# Editing a minibinder against a DUF2384 domain-containing protein

The target is a DUF2384 domain-containing protein from Balneolaceae.

Target sequence: MSNKKDQTYPTRTGEEHSFKAEEPFISWDLAKAASVVHTGIHTTILQTIQNRLNISRLELSELLLVSPRTLDRRKKEELLPADESERSYRVARLTDLAAEVTGSMEKASEWFKKSNYALGNKTPLEMMRTEPGARLVERTLNQIRHGIPV

Starting binder: SRAELEARIEELEDEIVRYIVERALEGGISFIELIEESIERVRRSSELSEEIKRELIEMLEELREAARAI

The predicted pose of the binder on its target:
């Protein structure tokens, strides 16, 4: 078994850690996820989320509940504060789940942007802005995974 | 200190964004209207220093312009 535990959070490009495989966020065990979130996730997760969802700076700031200026500052720092780390982790994990359910990250991105009947005709993207909304998005993805039409 | 001032401005900016996002999701008032109300509330505050007001209004104006572009 490869030693993948030292790749439990996003890192820069591959030049520092190219010899280590990165695991998807959804595969993190809960104890490790809690520890990394508490300590702070590396700020590269911001670009990962923005690229995966193909969203604007404003949309990213809305997901993380920080101003666009705070977002710009975080990109120049190494680690996110704990609350921003938790929100970033939750979003990133849901993108992993959506990619699994829809078949690709590209299809996941489109799914997040379309109104969804199960979410009261709001988009999954806008629902993820709050913790209860993110729980509903996860429930919807799990329903699709188990063959329930939504 | 300067670091404490910047941390306070960041905290206030983030609190304002959180309020606007959460209140807009409740409905009845648009994202743009909430930004404009927030600008007015900051301008009228007797508790905020002029420097903090300037920074908060600048952030809110950026947010408004970005929201209008959508």
């Amino acid at each position: 078994m490869s030693n993948k535990k030292d790749q439990t959070y996003p890192t820069r490009t591959g030049e520092e850690h190219s010899f280590k495989a990165e695991e998807p966020f959804i595969s993190w065990d809960l104890a490790k996820a809690a520890s990394v979130v508490h300590t702070g996730i590396h700020t590269t997760i911001l670009q990962t989320i923005q690229n995966r969802l193909n969203i604007s700076r404003l949309e990213l700031s809305e997901l993380l509940l920080v101003s666009p200026r705070t977002l710009d500052r975080r990109k120049k720092e190494e680690l996110l504060p704990a609350d921003e780390s938790e929100r970033s982790y939750r979003v990133a994990r849901l993108t992993d789940l959506a990619a699994e359910v829809t078949g690709s990250m590209e299809k996941a991105s489109e799914w997040f942007k379309k109104s969804n009947y199960a979410l009261g005709n709001k988009t999954p993207l806008e629902m993820m802005r709050t913790e209860p909304g993110a729980r509903l998005v996860e429930r919807t993805l799990n329903q699709i995974r188990h063959g329930i039409p939504v | 200190s300067r670091a404490e001032l910047e941390a306070r401005i960041e905290e206030l900016e983030d609190e304002i964004v959180r309020y606007i996002v959460e209140r807009a999701l409740e409905g009845g008032i648009s994202f743009i209207e909430l930004i404009e109300e927030s600008i007015e509330r900051v301008r009228r505050s007797s508790e905020l220093s002029e420097e903090i007001k300037r920074e908060l209004i600048e952030m809110l104006e950026e947010l408004r312009e970005a929201a209008r572009a959508i």

All structures and binding changes described here are computed predictions, with nothing measured.

## Round 1: Leu25Trp

Leu25 sits in the binder's first helix and has no contacts we can assign, since the starting design does not dock convincingly. With Leu25Trp, the predicted hold on the target tightens greatly, and this variant becomes the parent. Trp25 lies against the target's Met127, Thr130, Pro132 and Gly133. Proline and glycine offer a surface well suited to a flat ring, so the indole probably anchors the helix by covering more than leucine can.

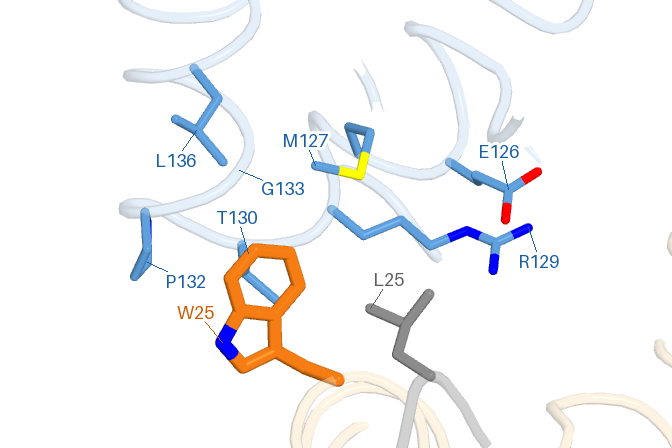
Leu25Trp beside target Met127, Thr130, Pro132 and Gly133, with the old side chain gray, the new one orange and target residues blue. Throughout, dashed lines are the polar contacts of just the one model drawn; only those that persist from model to model count as bonds in the text.

## Round 2: Val21Asn

Binder Val21, a turn earlier in that helix, rests on the target's Leu65 and Arg129. Val21Asn renders the binder far less sticky in the model, and the parent stands. No reliable pose remains. An amide pressed against a leucine probably gives up its water without finding hydrogen-bond partners in return.

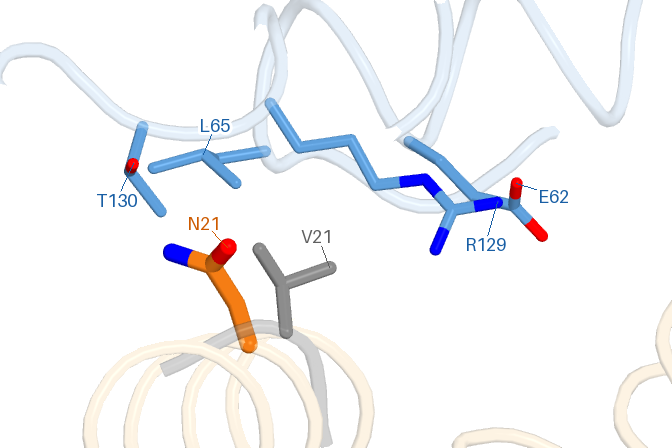
Val21Asn laid onto the parent's pose, near target Leu65 and Arg129.

## Round 3: Glu62Asp

The binder's Glu62, in its third helix, leans on target Leu58. The predicted effect of Glu62Asp on binding is essentially neutral, so glutamate stays. Aspartate keeps both the charge and the contact with Leu58, suggesting that the exact reach matters little here.

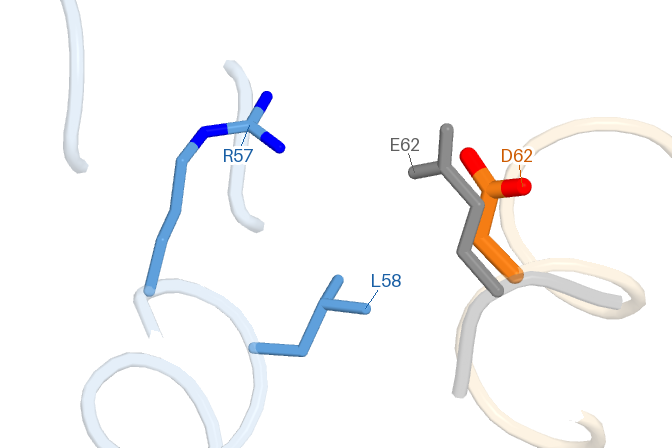
Binder Glu62Asp beside target Arg57 and Leu58.

## Round 4: Glu13Met

Glu13, in the binder's first helix, lies against target Ser67 and Arg69, hydrogen bonding to the serine and forming a salt bridge with the arginine. With Glu13Met, the modelled hold loosens sharply, and the edit is dropped. The binder no longer has a dependable placement. Methionine has the length but is a poor hydrogen-bond partner, which likely makes it a mismatch for this polar spot.

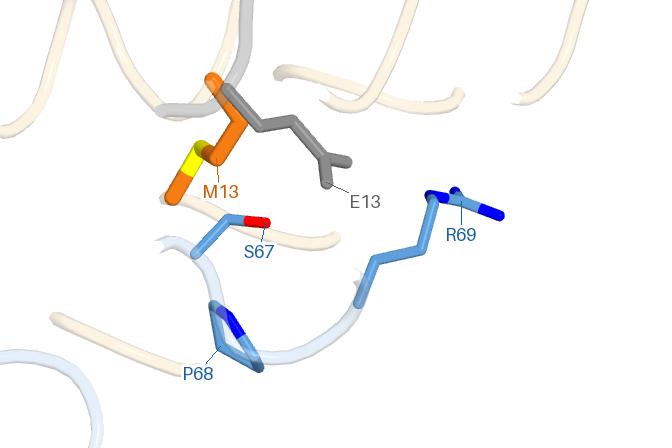
Glu13Met laid onto the parent's pose, near target Ser67, Pro68 and Arg69.

## Round 5: Trp25Leu and Phe31Leu

Binder Trp25 covers the target patch around Pro132, while Phe31, in the second helix, touches target Glu62 and Arg129. Together, Trp25Leu and Phe31Leu leave the binder much less sticky in the prediction, and neither is kept. The docking becomes uncertain. Undoing the first round could account for that, so we learn little about Phe31 itself.

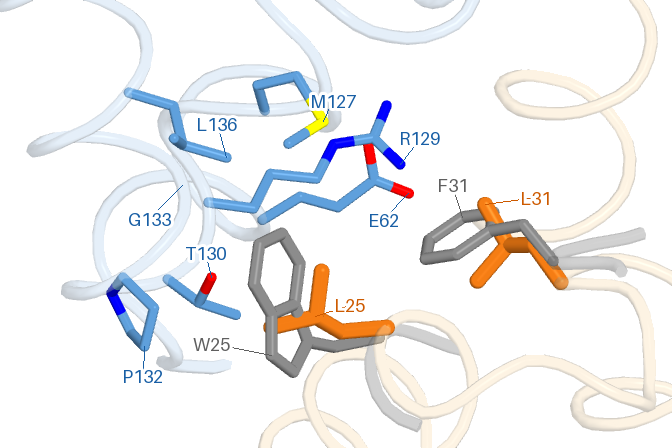
Trp25Leu and Phe31Leu with target Glu62, Met127, Arg129, Thr130 and Pro132.

## Round 6: Ala66Ile

Ala66, in the binder's third helix, meets target Leu58. The computed effect of Ala66Ile on binding is negative, and alanine is retained. Isoleucine still touches Leu58, but the binder shifts. Its Glu10 and Glu13 stop packing on target Arg69, and its Asp14 comes near the like-charged target Glu84. A new salt bridge from Glu10 to target Arg74 and a contact from Phe31 to Leu58 apparently do not compensate. The branched side chain may be too bulky for the parent's seating.

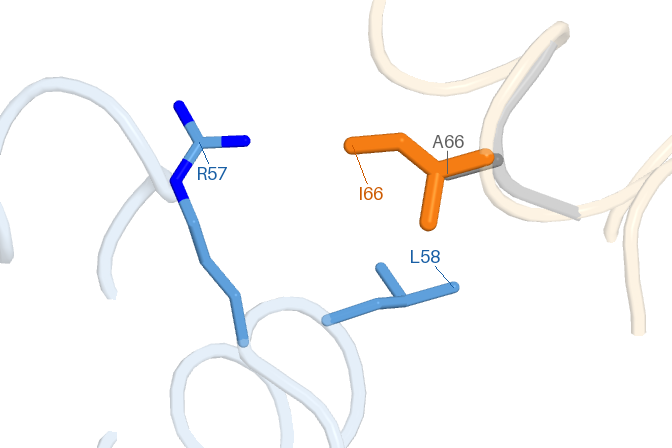
Ala66Ile near target Arg57 and Leu58, with the old binder laid onto the new pose.

## Round 7: Ile9Val

Ile9, in the binder's first helix, just grazes target Arg69. With Ile9Val, the predicted grip loosens, so the parent is unchanged. Valine grazes the arginine too, but the neighboring binder Glu10 no longer packs against it. The extra carbon of isoleucine may help seat this end of the helix, though the contacts offer only a thin explanation.

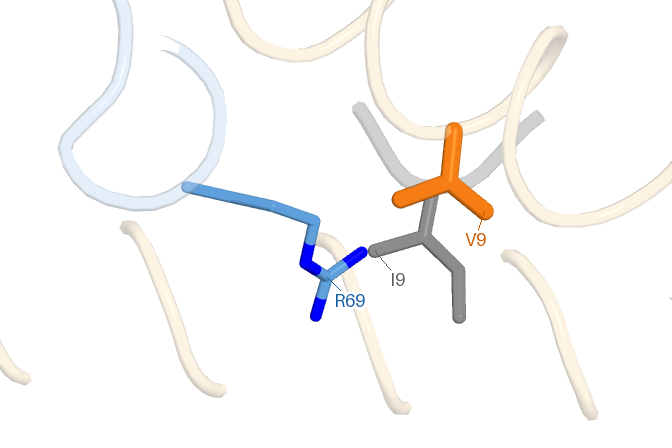
Ile9Val beside target Arg69.

## Round 8: Leu63Trp

Leu63, in the binder's third helix, rests against the target's Glu62. In the model, Leu63Trp makes the binder much stickier, and we have a new parent. Trp63 spans target Leu58 and Glu62 and hydrogen bonds to the glutamate. Binder Ala66 loses touch with Leu58, while Glu10 gains packing on target Arg73. Tryptophan probably suits this mixed surface because it offers a broad face to the leucine and a ring NH to the acid.

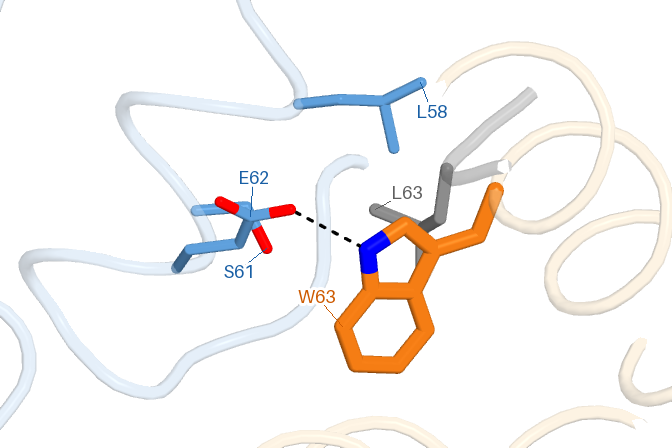
Leu63Trp beside target Leu58, Ser61 and Glu62.

## Round 9: Val17Tyr and Glu55Lys

Val17, in the binder's first helix, nestles against target Leu65, Val66 and Ser67, and Glu55, in the third, forms a salt bridge with target Arg69. The predicted effect of Val17Tyr with Glu55Lys is strongly negative, and both are discarded. The model finds no trustworthy pose. Tyrosine may overfill the valine's space and lysine may repel Arg69, but this round cannot separate the two.

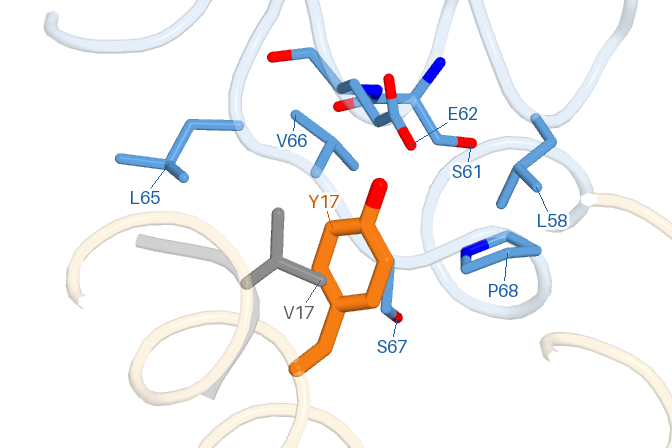
Val17Tyr near target Leu65, Val66 and Ser67.

## Round 10: Val21Ile and Phe31Leu

In the current parent, Val21 touches target Glu62, Leu65 and Arg129, and Phe31 touches the same glutamate. With Val21Ile and Phe31Leu, the computed hold weakens greatly, so the parent stands. Again the binder has no settled position. Even one more carbon might crowd position 21, or leucine might be a poor neighbor for the acid, and either edit could be responsible.

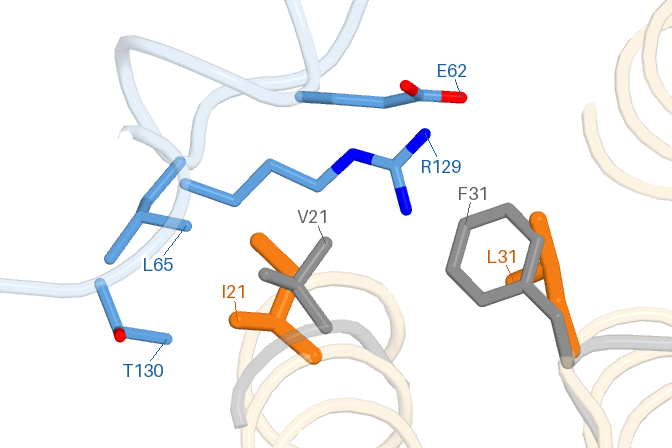
Val21Ile and Phe31Leu laid onto the parent's pose, near target Glu62, Leu65 and Arg129.

## Round 11: Glu10Arg and Trp25Leu

Binder Glu10 lies against target Arg69 and Arg73, with a salt bridge to the latter, and Trp25 still covers the Pro132 patch. Glu10Arg and Trp25Leu render the binder far less sticky in the prediction, and neither carries forward. No convincing complex forms. The pair puts a positive charge among arginines and removes the indole farther along the same helix, so both may contribute.

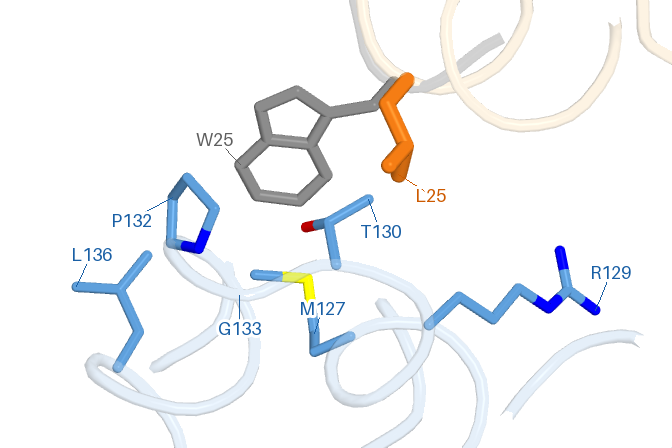
Trp25Leu laid onto the parent's pose, near target Met127, Thr130, Pro132 and Gly133.

## Round 12: Glu13Gln and Phe31Lys

Binder Glu13 has its hydrogen bond to target Ser67 and its salt bridge to Arg69, while Phe31 rests on target Glu62. The modelled effect of Glu13Gln with Phe31Lys is positive, and both enter the parent. Gln13 packs on Ser67 and hydrogen bonds to Arg69, so a neutral polar group seems able to serve here. Lys31 forms a salt bridge with target Glu62, though it also approaches the like-charged target Arg129. The binder's own Glu62 loses contact with target Leu58. The new salt bridge is a plausible source of the gain, but neither edit is tested alone.

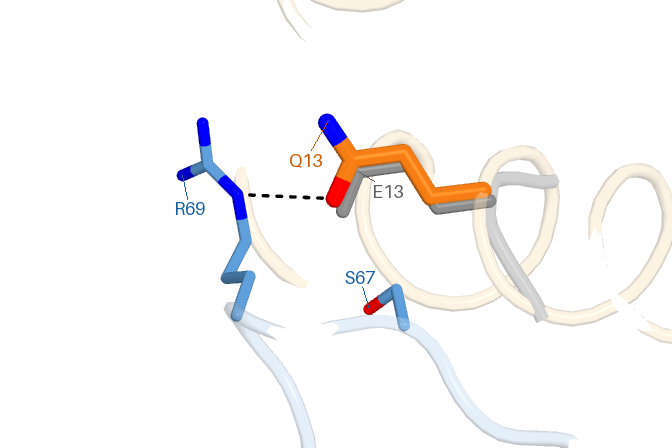
Glu13Gln beside target Ser67 and Arg69.

## Round 13: Glu33Arg

Glu33, in the binder's second helix, has no persistent contact with the target. With Glu33Arg, the predicted hold loosens, and glutamate stays. The arginine finds no steady partner either. Binder Lys31 gains packing on target Glu62, and binder Glu62 on target Leu58, which does not explain the loss. Added positive charge may be unwelcome near an arginine-rich site, but that is a guess.

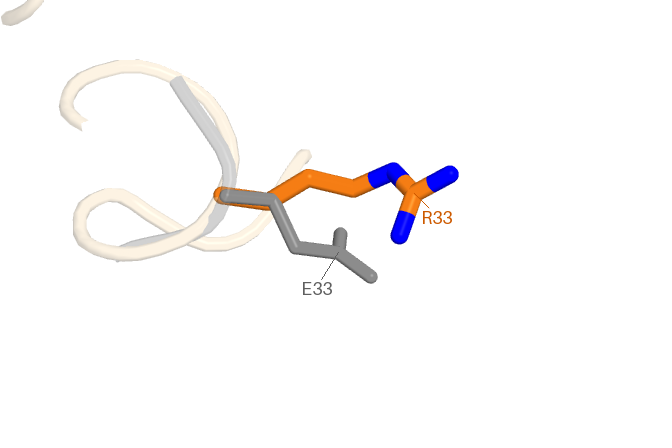
Glu33Arg, with no target residue close enough to be drawn.

## Round 14: Gln13Glu and Ile57Phe

Binder Gln13 touches target Ser67 and hydrogen bonds to Arg69, whereas Ile57, in the third helix, makes no lasting target contact. In the model, Gln13Glu and Ile57Phe leave the binder about as sticky as before, and the parent is kept. Glu13 recovers its hydrogen bond to Ser67 and salt bridge to Arg69, while Phe57 stays out of the interface. Unless the edits offset each other, acid and amide do about equally well at position 13.

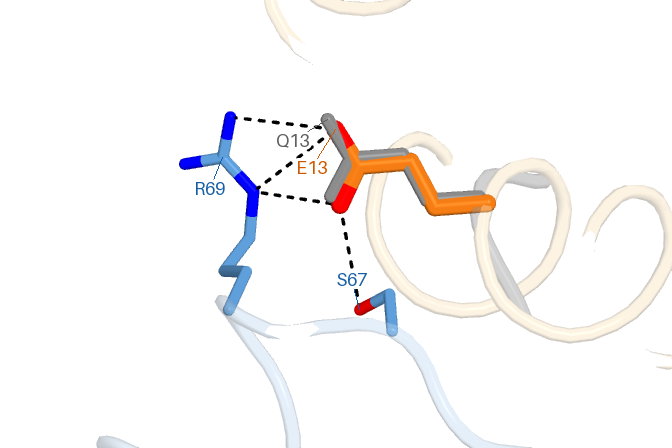
Gln13Glu beside target Ser67 and Arg69.

## Round 15: Ile70Gln

Ile70, the binder's last residue, lies beyond the third helix and has no steady target partner. The predicted effect of Ile70Gln on binding is about neutral, so it is not adopted. Gln70 does hydrogen bond to target Glu59. At an exposed chain end, such a bond probably gains little over bonding to water.

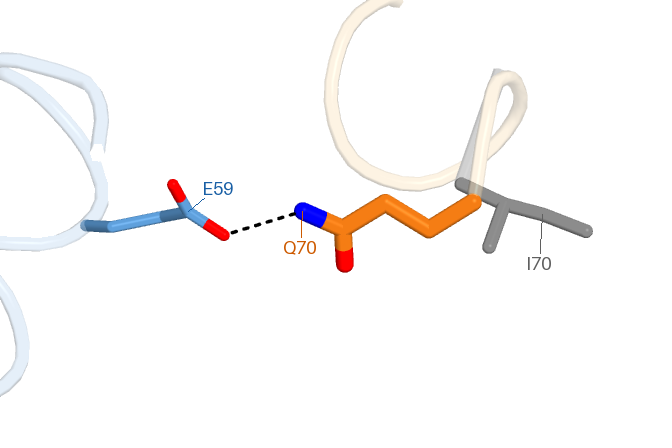
Ile70Gln beside target Glu59.

## Round 16: Trp25Leu

Binder Trp25, lying over target Met127, Thr130, Pro132 and Gly133, is now edited alone. With Trp25Leu, the modelled hold loosens, and tryptophan is retained. Of that patch, leucine reaches only Thr130, which supports the idea that the ring's breadth matters. The binder stays docked this time, with Gln13 hydrogen bonding to target Ser67 and Arg18 touching target Leu65. Presumably the edits accumulated since the start help keep it in place.

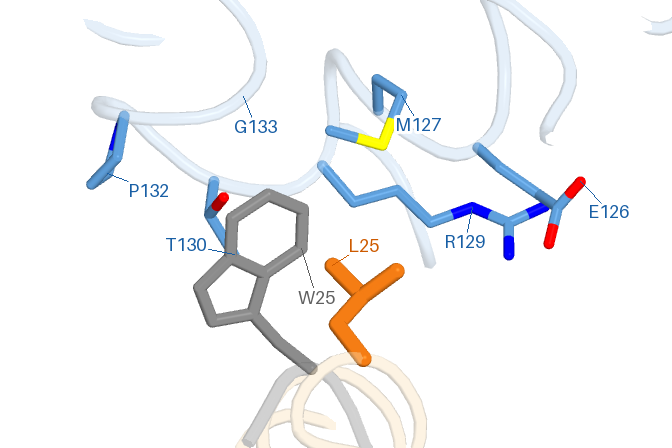
Trp25Leu beside target Met127, Thr130, Pro132 and Gly133.

## Round 17: Met59Ile

Met59, in the binder's third helix, only brushes target Ser67 and Pro68. Met59Ile renders the binder much less sticky in the prediction, and the parent stands. Isoleucine packs on Pro68, while binder Gln13 trades its hydrogen bond to target Arg69 for one to Ser67, and binder Arg18 moves away from target Arg87. A stiff, branched side chain may fit less well than flexible methionine, but these modest changes hardly explain so large a loss.

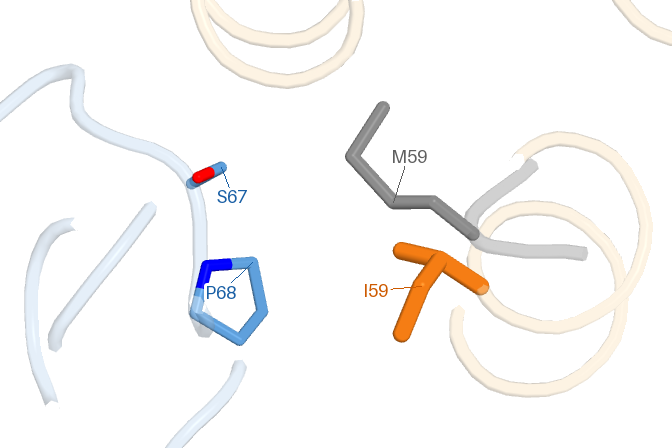
Met59Ile beside target Ser67 and Pro68.

## The final design

The best design is the parent from round 12, carrying Glu13Gln, Leu25Trp, Phe31Lys and Leu63Trp. It is predicted to bind far better than the start, with a confidently modelled interface.

Final binder: SRAELEARIEELQDEIVRYIVERAWEGGISKIELIEESIERVRRSSELSEEIKRELIEMLEEWREAARAI

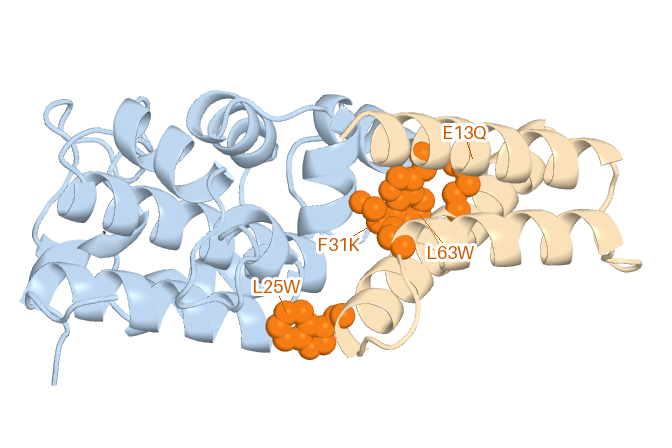
The whole final complex, with the target pale blue, the binder pale orange and side chains that differ from the start as orange spheres.

## What this target wants

The predictions favor a binder with two tryptophan anchors: Trp25 across target Met127, Thr130, Pro132 and Gly133, and Trp63 against target Leu58 and Glu62. Leucine does less well at both. Around target Leu65, the favored design has compact valines at binder positions 17 and 21. Asparagine at 21 is strongly disfavored, while larger residues at either position fare badly but are only tried alongside other edits.

Near target Ser67 and Arg69, the predictions favor a hydrogen-bonding side chain at binder position 13, either glutamine or glutamate. The best design also keeps binder Glu10 paired with target Arg73, Glu55 with Arg69 and Lys31 with Glu62, although no round isolates these pairs. Binder Asp14, never edited, hydrogen bonds to target Ser67 and Thr70.

The edits to avoid, on these predictions, are methionine at binder position 13, isoleucine at 59 or 66, valine at 9 and arginine at 33. Positive charges facing the target's arginines are suspect too. Shortening the acid at binder position 62 or adding a hydrogen bond at the chain end is predicted to bring little.